# Antibody Fv mutations against a DUF4189 domain-containing protein

Target, a DUF4189 domain-containing protein from Gammaproteobacteria: MQCLPDDPQYNQSAPPRPTGEWIKTWGAIAGSNATGESGAVVGKFSESEAREAALRLCAEGAAKDCKVNLVYRNQCAAVVSSKTDSFFQGAESEEIALDLAMTNCEKLGSPCSVIYSACTDPVFRKY

Starting antibody Fv: VH: EVQLQESGAELMKPGASVKISCKATGYTSTSGQFEWIKQRPGHSLEWIGEIYPGSGRTYYNEKVKGKVTFTADASSNTAYMQLSSLTSEDSAVYYCARPSLTNVYWGQGTTLTVSS VL: DIELTQSPATLSVTPGDSVSLSCRASQSVDSFLHWYQQKSHESPRLLIKYASTRLSGIPSRFSGSGSGTDFTLSINSVETEDFGVYFCQQSDEYPLTFGGGTKLDIK

In silico complex, binder last:
């Protein structure tokens, strides 16, 4: 009488060999408080690459004080601003990120605007 | 595409109340604002106020104090504007609008005529 | 309230002319100034946001400039479809306000 649940032969089937993998990607948002200029990127393969690309875009104009306001990976981001404040929010969807950012802005008593939203989607890379 | 559909034209008597609706489709955020704008014939646009449908937070133009009440149903993405104690000065086209990242979407307008 | 003064009130031109429409604010609105076009019996259409950012789908003959209190909408080589009324609107502070409009007419 075989003991079937613990028999190694039930675990011997190899799974199908994968043909590639999903690579999670990075995004970043940079801005200048002095000029209001900004840079935003998605689809980068490292945090440092995302940071550098966002800063470069922010500094293309006249801005000299660009800094990274948000770095995010495999998620979405939104930016909502009033004349005095900006709210940078990461979340699992653009809708959630926007909702959280807007909720913080709407109570300040100045008009609010959506400035940015994006997602850093994974990229399929074949072997 | 985002679209805003307003309720239909209204013919009202002085002293009555009316409620205008604005339903947004294709817009998934529950925290963005609905704007309400009045335009009398031959006049410019006048901002009435706005509502944040998720929280119910409102900002009104002081000129409409006591005249206008905003409500919203976040689950159906619909905003409402109630005007009370109607007079001939309330005869206008009423627009709803909704800002997004890329645009500001406008309803088709609701014509209100207040006539004795 | 921030008052926006548009001039001229009416501008009559021939297709192909280039025009400039003025909007002056009663106090600085920084770059929180937007331009709308409204054709007869239609809803307003946003052309330019934040003084100078043209929306996708708006012809490149439209451009905006200015900051603070003085703003300009320029239309290079007016086309027949451009006739209508143009409004500026500020979003710097409540209440949001619109200018009185400039009507662009065919000569």
């Amino acid at each position: 009488m075989q003991c079937l649940p613990d028999d190694p032969q039930y675990n011997q089937s190899a799974p199908p060999r994968p043909t590639g993998e999903w690579i999670k990607t990075w995004g970043a948002i940079a801005g200048s408080n002095a000029t209001g200029e900004s840079g935003a990127v998605v689809g980068k393969f490292s945090e440092s690459e995302a940071r550098e690309a966002a800063l470069r875009l922010c500094a293309e104009g006249a801005a000299k004080d660009c800094k990274v306001n948000l770095v995010y990976r495999n998620q979405c981001a939104a930016v909502v601003s009033s004349k005095t404040d900006s709210f940078f929010q990461g979340a699992e969807s653009e809708e959630i990120a926007l909702d959280l950012a807007m909720t913080n802005c709407e109570k300040l008593g100045s008009p609010c605007s959506v400035i940015y939203s994006a997602c850093t989607d994974p990229v399929f890379r074949k072997y | 595409e985002v679209q805003l559909q307003e309720s239909g034209a209204e013919l009202m008597k002085p002293g009555a109340s009316v409620k205008i609706s604005c339903k947004a489709t294709g817009y998934t955020s529950t925290s963005g604002q609905f704007e309400w704008i009045k335009q009398r014939p031959g006049h410019s646009l006048e901002w009435i106020g706005e509502i944040y449908p998720g929280s119910g937070r409102t900002y009104y133009n002081e000129k409409v104090k006591g005249k206008v009440t905003f409500t919203a149903d976040a689950s159906s993405n619909t905003a409402y504007m109630q005007l009370s104690s109607l007079t001939s000065e309330d005869s206008a086209v009423y627009y709803c609008a909704r800002p997004s990242l890329t645009n500001v979407y406008w309803g088709q307008g609701t014509t209100l005529t207040v006539s004795s | 309230d921030i008052e926006l003064t548009q001039s001229p009130a009416t501008l009559s031109v021939t297709p192909g002319d280039s025009v400039s429409l003025s909007c002056r604010a009663s106090q600085s609105v920084d770059s929180f100034l937007h331009w709308y076009q409204q054709k007869s019996h239609e809803s307003p259409r946003l052309l330019i946001k934040y003084a100078s950012t043209r929306l996708s789908g708006i012809p490149s003959r439209f451009s905006g400039s200015g900051s603070g209190t003085d703003f300009t909408l320029s239309i290079n080589s007016v086309e027949t479809e451009d006739f209508g009324v143009y409004f500026c609107q500020q979003s710097d502070e409540y209440p949001l306000t619109f200018g009185g409009g400039t009507k662009l007419d065919i000569k």

The site spans a helical face of the target (E95, L98, D99, M102, E106), the following loop (K107 to C112), a strand (S113 to S117) and a separate loop bearing S82 and K83. The heavy chain meets the helix, the light chain reaches K83, and both touch the strand and the loop before it. Residues are numbered sequentially along each chain, without an antibody numbering scheme.

All structures here are computed, and each mutation's effect is inferred from the modelled interface rather than measured. Every trial is built on and compared with the template, the best design up to that point.

## Heavy-chain Y52->R

Y52->R, in heavy-chain CDR-H2, is predicted to be severely damaging. The tyrosine lies against target M102 and E106, whereas the arginine variant has no reliable pose. Arginine could in principle pair with the glutamate, but a flexible, charged side chain is probably a poor substitute for a flat ring against methionine. The starting design remains the template.

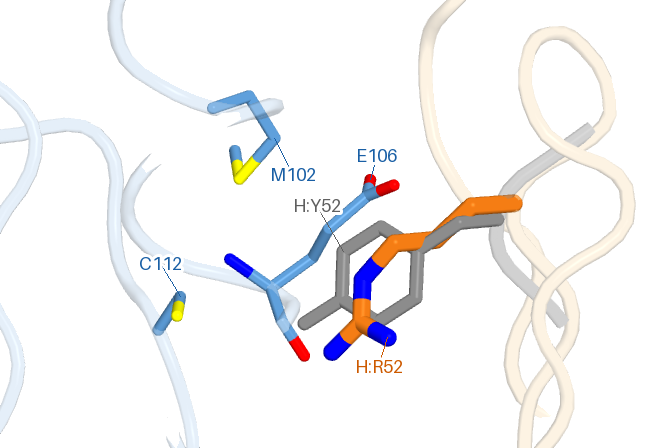
Heavy-chain Y52->R overlaid on the template's pose near target M102, E106 and C112, with the old side chain gray, the new one orange and target residues blue. Here and below, any dashes link polar atoms that lie close in one sampled model; the text follows the consensus of the predictions, so the two can differ.

## Light-chain Y94->W

Y94->W, in light-chain CDR-L3, is computed to be highly unfavorable. Tyrosine covers target G109, S110 and P111, a stretch whose exposed backbone and proline suit an aromatic ring. With tryptophan the complex cannot be placed confidently, perhaps because the larger ring system does not fit against the loop.

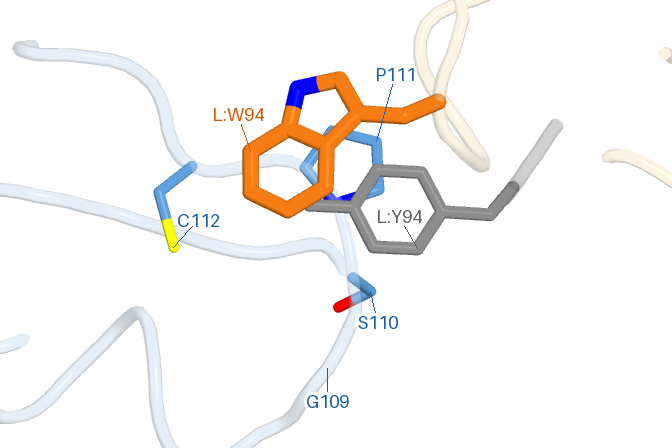
Light-chain Y94->W beside target G109, S110, P111 and C112.

## Heavy-chain Y59->D

The CDR-H2 mutation Y59->D is predicted to be damaging. Heavy-chain Y59 hydrogen-bonds to the backbone of target E106 and G109 and rests on G109. The shorter aspartate keeps no consistent contact.

Heavy-chain R57 gains hydrogen bonds to the backbone of target E106, L108 and S110, but stops packing against K107. Heavy-chain L101 also loses target V114, and light-chain Y94 loses G109. The new bonds apparently cannot make up for the tyrosine and this lost packing.

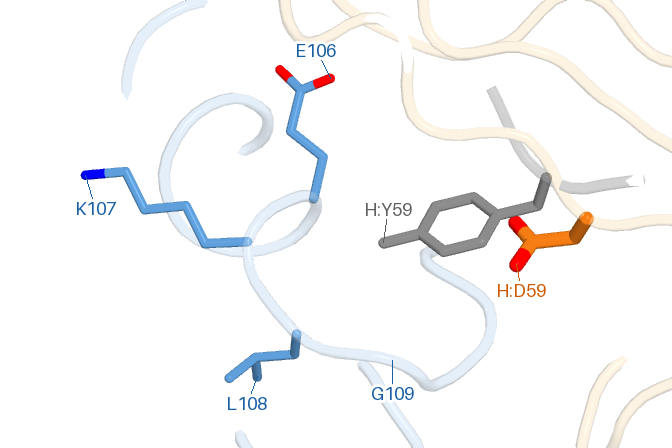
Heavy-chain Y59->D beside target E106, K107, L108 and G109.

## Heavy-chain Y27->W

A large unfavorable effect is computed for Y27->W in heavy-chain CDR-H1. The tyrosine has no persistent contact with the target, yet the variant lacks a dependable pose, so the contacts offer no explanation. Position 27 often supports the shape of CDR-H1, and a bigger ring might disturb it.

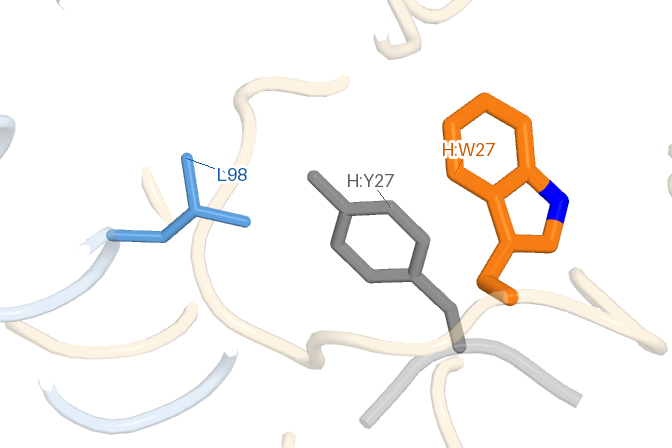
Heavy-chain Y27->W with target L98.

## Heavy-chain Y52->F

Y52->F in the heavy chain is predicted to be damaging, though less so than arginine. Phenylalanine keeps the packing against target M102 and E106, which may account for the smaller penalty. The contacts do not show why it falls short of tyrosine. The missing hydroxyl may matter beside the polar E106, although no hydrogen bond from it to the target is seen.

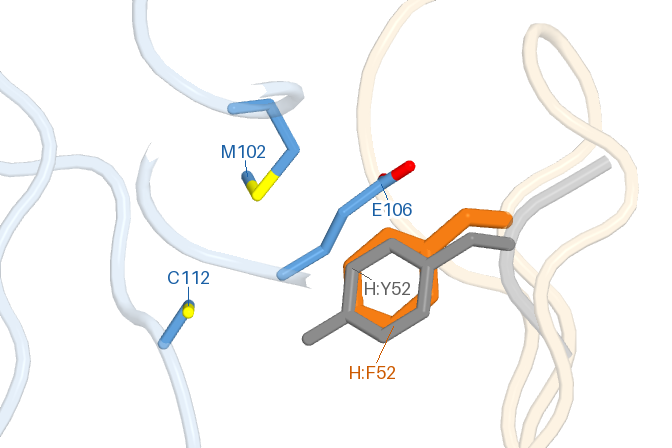
Heavy-chain Y52->F beside target M102, E106 and C112.

## Heavy-chain S55->L

For S55->L in heavy-chain CDR-H2, the computed effect is strongly unfavorable. Serine hydrogen-bonds to target E106, and the leucine variant yields no trustworthy pose. Leucine's side chain cannot donate that bond and would put nonpolar bulk beside a carboxylate, either of which could explain the result.

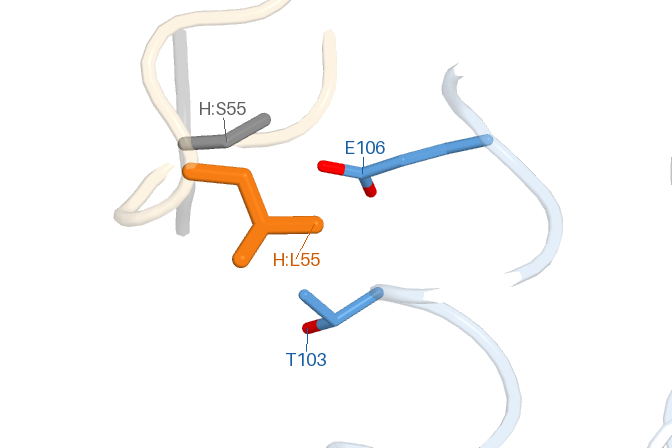
Heavy-chain S55->L overlaid on the template's pose near target T103 and E106.

## Heavy-chain Y59->L

Heavy-chain Y59->L is predicted to be very damaging. The model no longer settles on a binding arrangement, and leucine has no hydroxyl to reproduce tyrosine's bonds to the backbone of target E106 and G109. Taken with the aspartate result, this suggests that the position needs both a long reach and a polar tip.

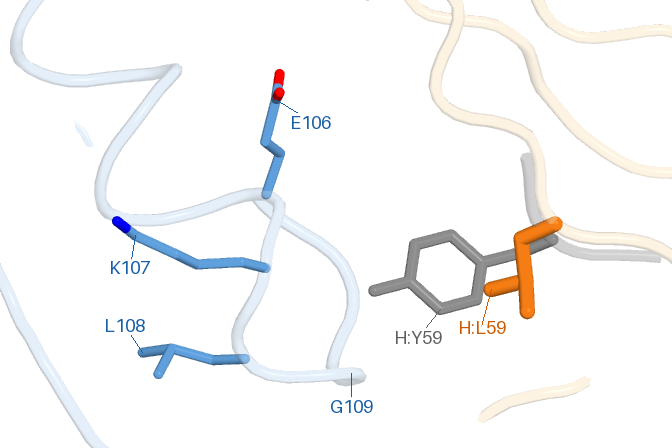
Heavy-chain Y59->L overlaid on the template's pose near target E106, K107, L108 and G109.

## Heavy-chain V104->T

V104->T, in heavy-chain CDR-H3, is predicted to be advantageous. Neither residue makes a lasting contact with the target, so any benefit is presumably indirect. Threonine keeps valine's branched shape while replacing a methyl with a hydroxyl. This might help position the loop that presents heavy-chain L101 to target V114, I115 and Y116. The variant becomes the template.

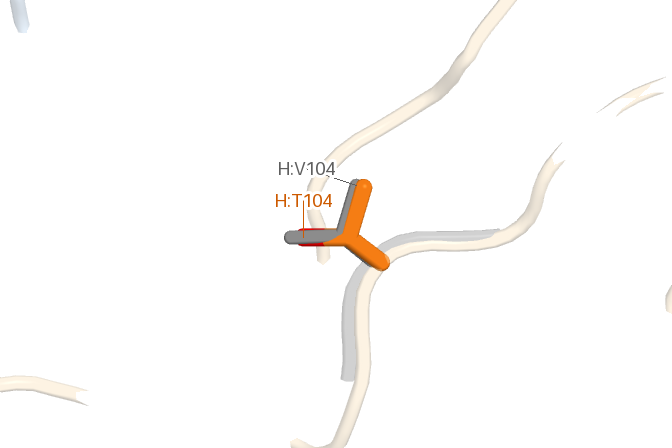
Heavy-chain V104->T, with no target residue close enough to be drawn.

## Heavy-chain Q33->A

Q33->A in heavy-chain CDR-H1 is computed to be unfavorable. Glutamine hydrogen-bonds to the backbone of target C112, while alanine has no stable contact. The likely cost is the loss of an amide long enough to reach the target's main chain. The template keeps Q33.

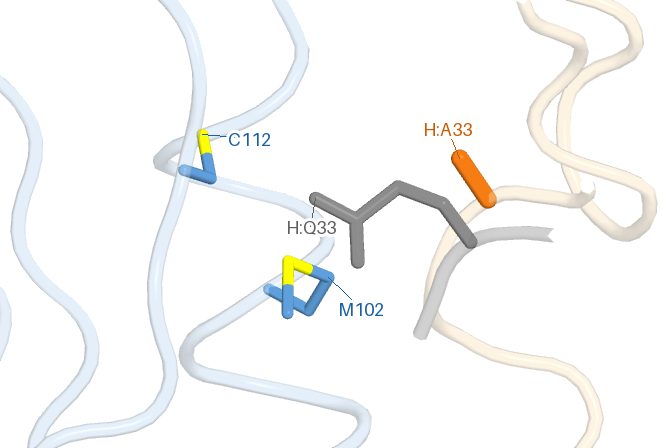
Heavy-chain Q33->A beside target M102 and C112.

## Light-chain F32->R

The computed effect of F32->R, in light-chain CDR-L1, is favorable. Both side chains pack against target K83, so the contacts leave the gain unexplained. Arginine beside lysine might be expected to repel, but their aliphatic portions can lie together. Light-chain D92 and E93, which form salt bridges with K83, may also offset the added charge. R32 joins heavy-chain T104 in the template.

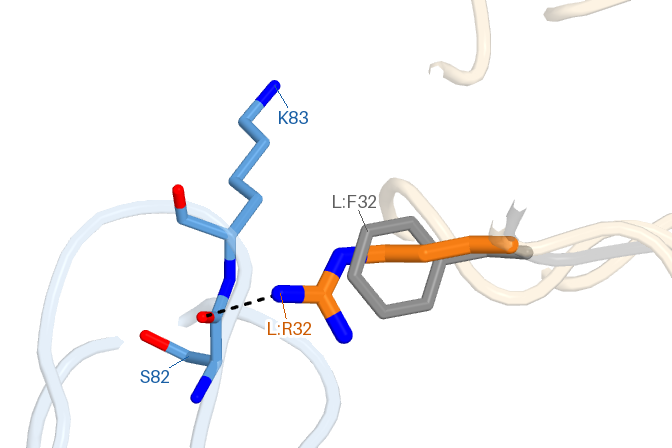
Light-chain F32->R beside target S82 and K83.

## Light-chain Y94->W on the updated template

With heavy-chain T104 and light-chain R32 present, Y94->W is again predicted to be severely damaging. Tyrosine's packing on target G109, S110 and P111 gives way to an uncertain pose. The same result in two backgrounds points to a local problem with tryptophan.

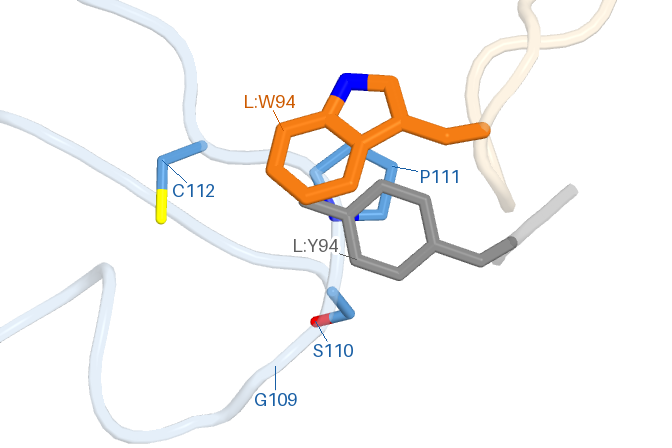
Light-chain Y94->W beside target G109, S110, P111 and C112.

## Heavy-chain S55->H

Heavy-chain S55->H is computed to be highly unfavorable. Histidine hydrogen-bonds to and packs against target T103, giving up serine's bond to E106. A new contact is therefore no guarantee of a better design. Leucine and histidine are both larger than serine, which suggests that this spot calls for a small donor aimed at E106.

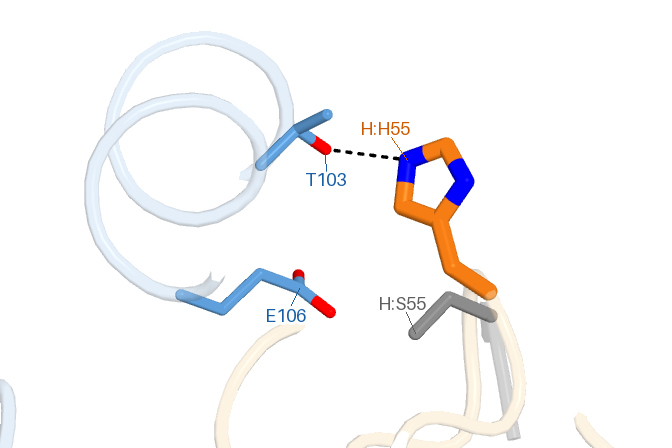
Heavy-chain S55->H beside target T103 and E106.

## Light-chain L96->D

The prediction for L96->D, in light-chain CDR-L3, is strongly damaging. Leucine makes a nonpolar contact with target P111, and no convincing pose emerges with aspartate. A carboxylate against the proline ring would probably shed water without gaining a polar partner.

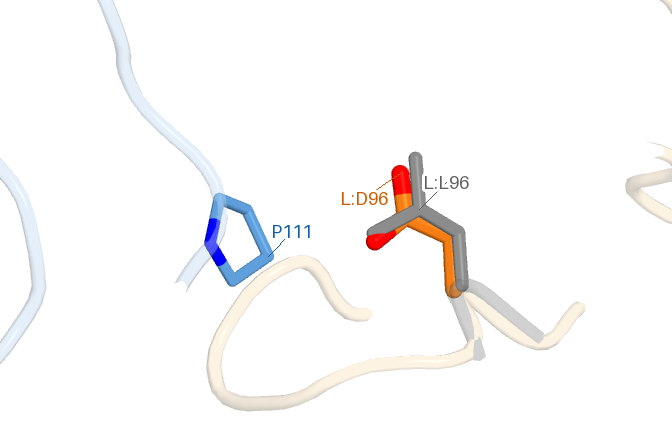
Light-chain L96->D overlaid on the template's pose near target P111.

## Light-chain L96->Y

L96->Y in the light chain is computed to be very unfavorable. Aromatic rings often stack well on proline, but replacing the leucine at target P111 leaves the pose unresolved. Tyrosine may be too large for the space. Together, the two substitutions suggest a need for a nonpolar side chain of moderate size.

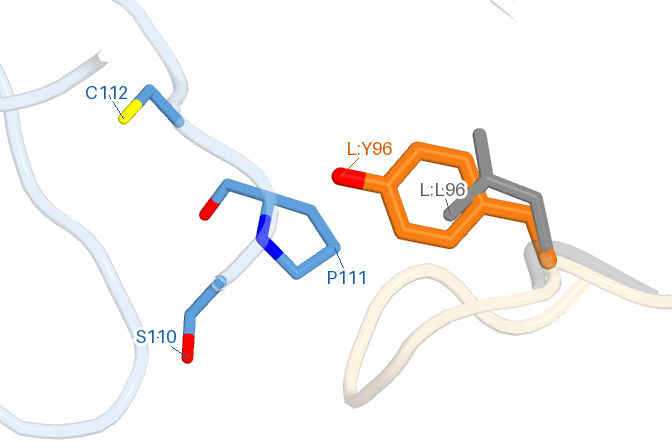
Light-chain L96->Y beside target S110, P111 and C112.

## Heavy-chain S29->R

S29->R, in heavy-chain CDR-H1, is predicted to be tolerated, with essentially no change. Serine only grazes target E95, L98 and D99, and arginine just brushes E95 and L98. No salt bridge appears despite the nearby acids, perhaps because this edge of the site is exposed to water. The template keeps S29.

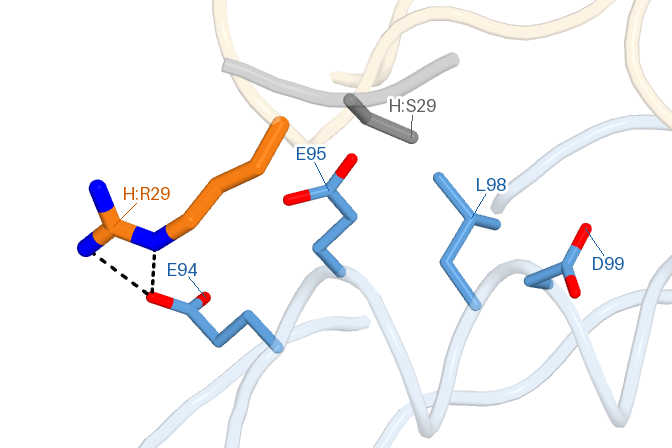
Heavy-chain S29->R near target E94, E95, L98 and D99.

## Light-chain Y94->N

Light-chain Y94->N is predicted to be severely damaging. Asparagine has no ring to spread across target G109, S110 and P111, and the variant cannot be placed with confidence. Since the larger tryptophan also fares badly, the loop appears to suit tyrosine's particular size and shape.

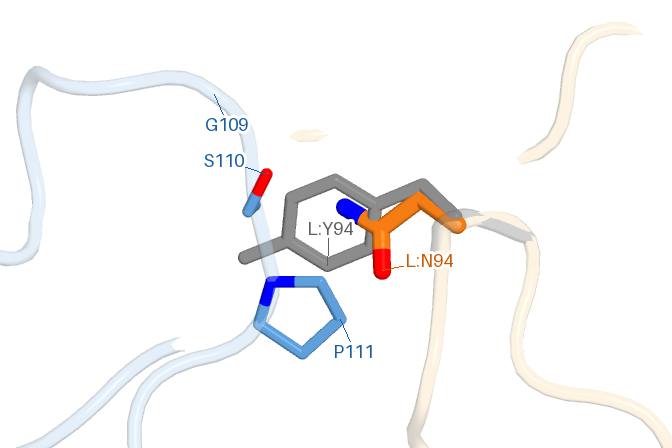
Light-chain Y94->N overlaid on the template's pose near target G109, S110 and P111.

## Final design

The best design carries heavy-chain V104->T and light-chain F32->R. Its modelled interface is confident and is predicted to be far more favorable than that of the starting design.

Final sequence: VH: EVQLQESGAELMKPGASVKISCKATGYTSTSGQFEWIKQRPGHSLEWIGEIYPGSGRTYYNEKVKGKVTFTADASSNTAYMQLSSLTSEDSAVYYCARPSLTNTYWGQGTTLTVSS VL: DIELTQSPATLSVTPGDSVSLSCRASQSVDSRLHWYQQKSHESPRLLIKYASTRLSGIPSRFSGSGSGTDFTLSINSVETEDFGVYFCQQSDEYPLTFGGGTKLDIK

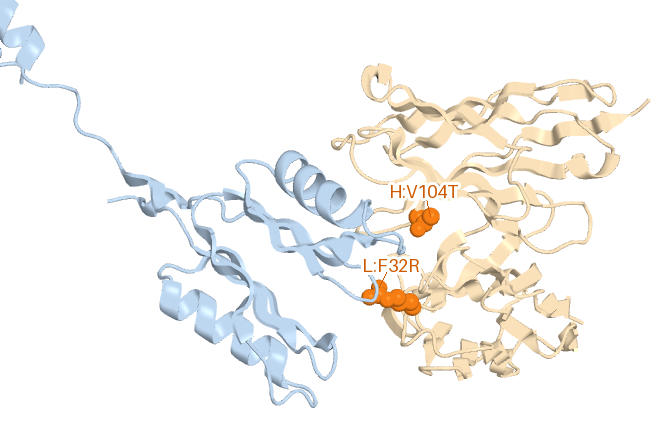
The final complex, with the target pale blue, the binder pale orange and the side chains that differ from the start shown as orange spheres.

## What this target wants from a binder

Along the target's helix and the following loop, the predictions favor precisely sized aromatic and polar side chains. On the heavy chain, these are tyrosine at 52 against M102 and E106, a small hydroxyl at 55 for E106, tyrosine at 59 for the backbone of E106 and G109, and glutamine at 33 for the backbone of C112. On the light chain, they favor tyrosine at 94 across G109 to P111, with the nonpolar leucine at 96 against P111.

The modelled interface also relies on positions that were not varied. Heavy-chain S31 bonds to target D99, R57 lies against E106 and K107, and L101 covers V114 to Y116. Light-chain Y50 bonds to target S113, while D92 and E93 pair with K83.

The predicted gains come from threonine at heavy-chain 104, away from the target, and arginine at light-chain 32, beside K83. The predictions argue against extra bulk at heavy-chain 27 and 55 or light-chain 94 and 96, against charge at heavy-chain 52 or light-chain 96, and against shortening the side chains at heavy-chain 33 and 59 or light-chain 94.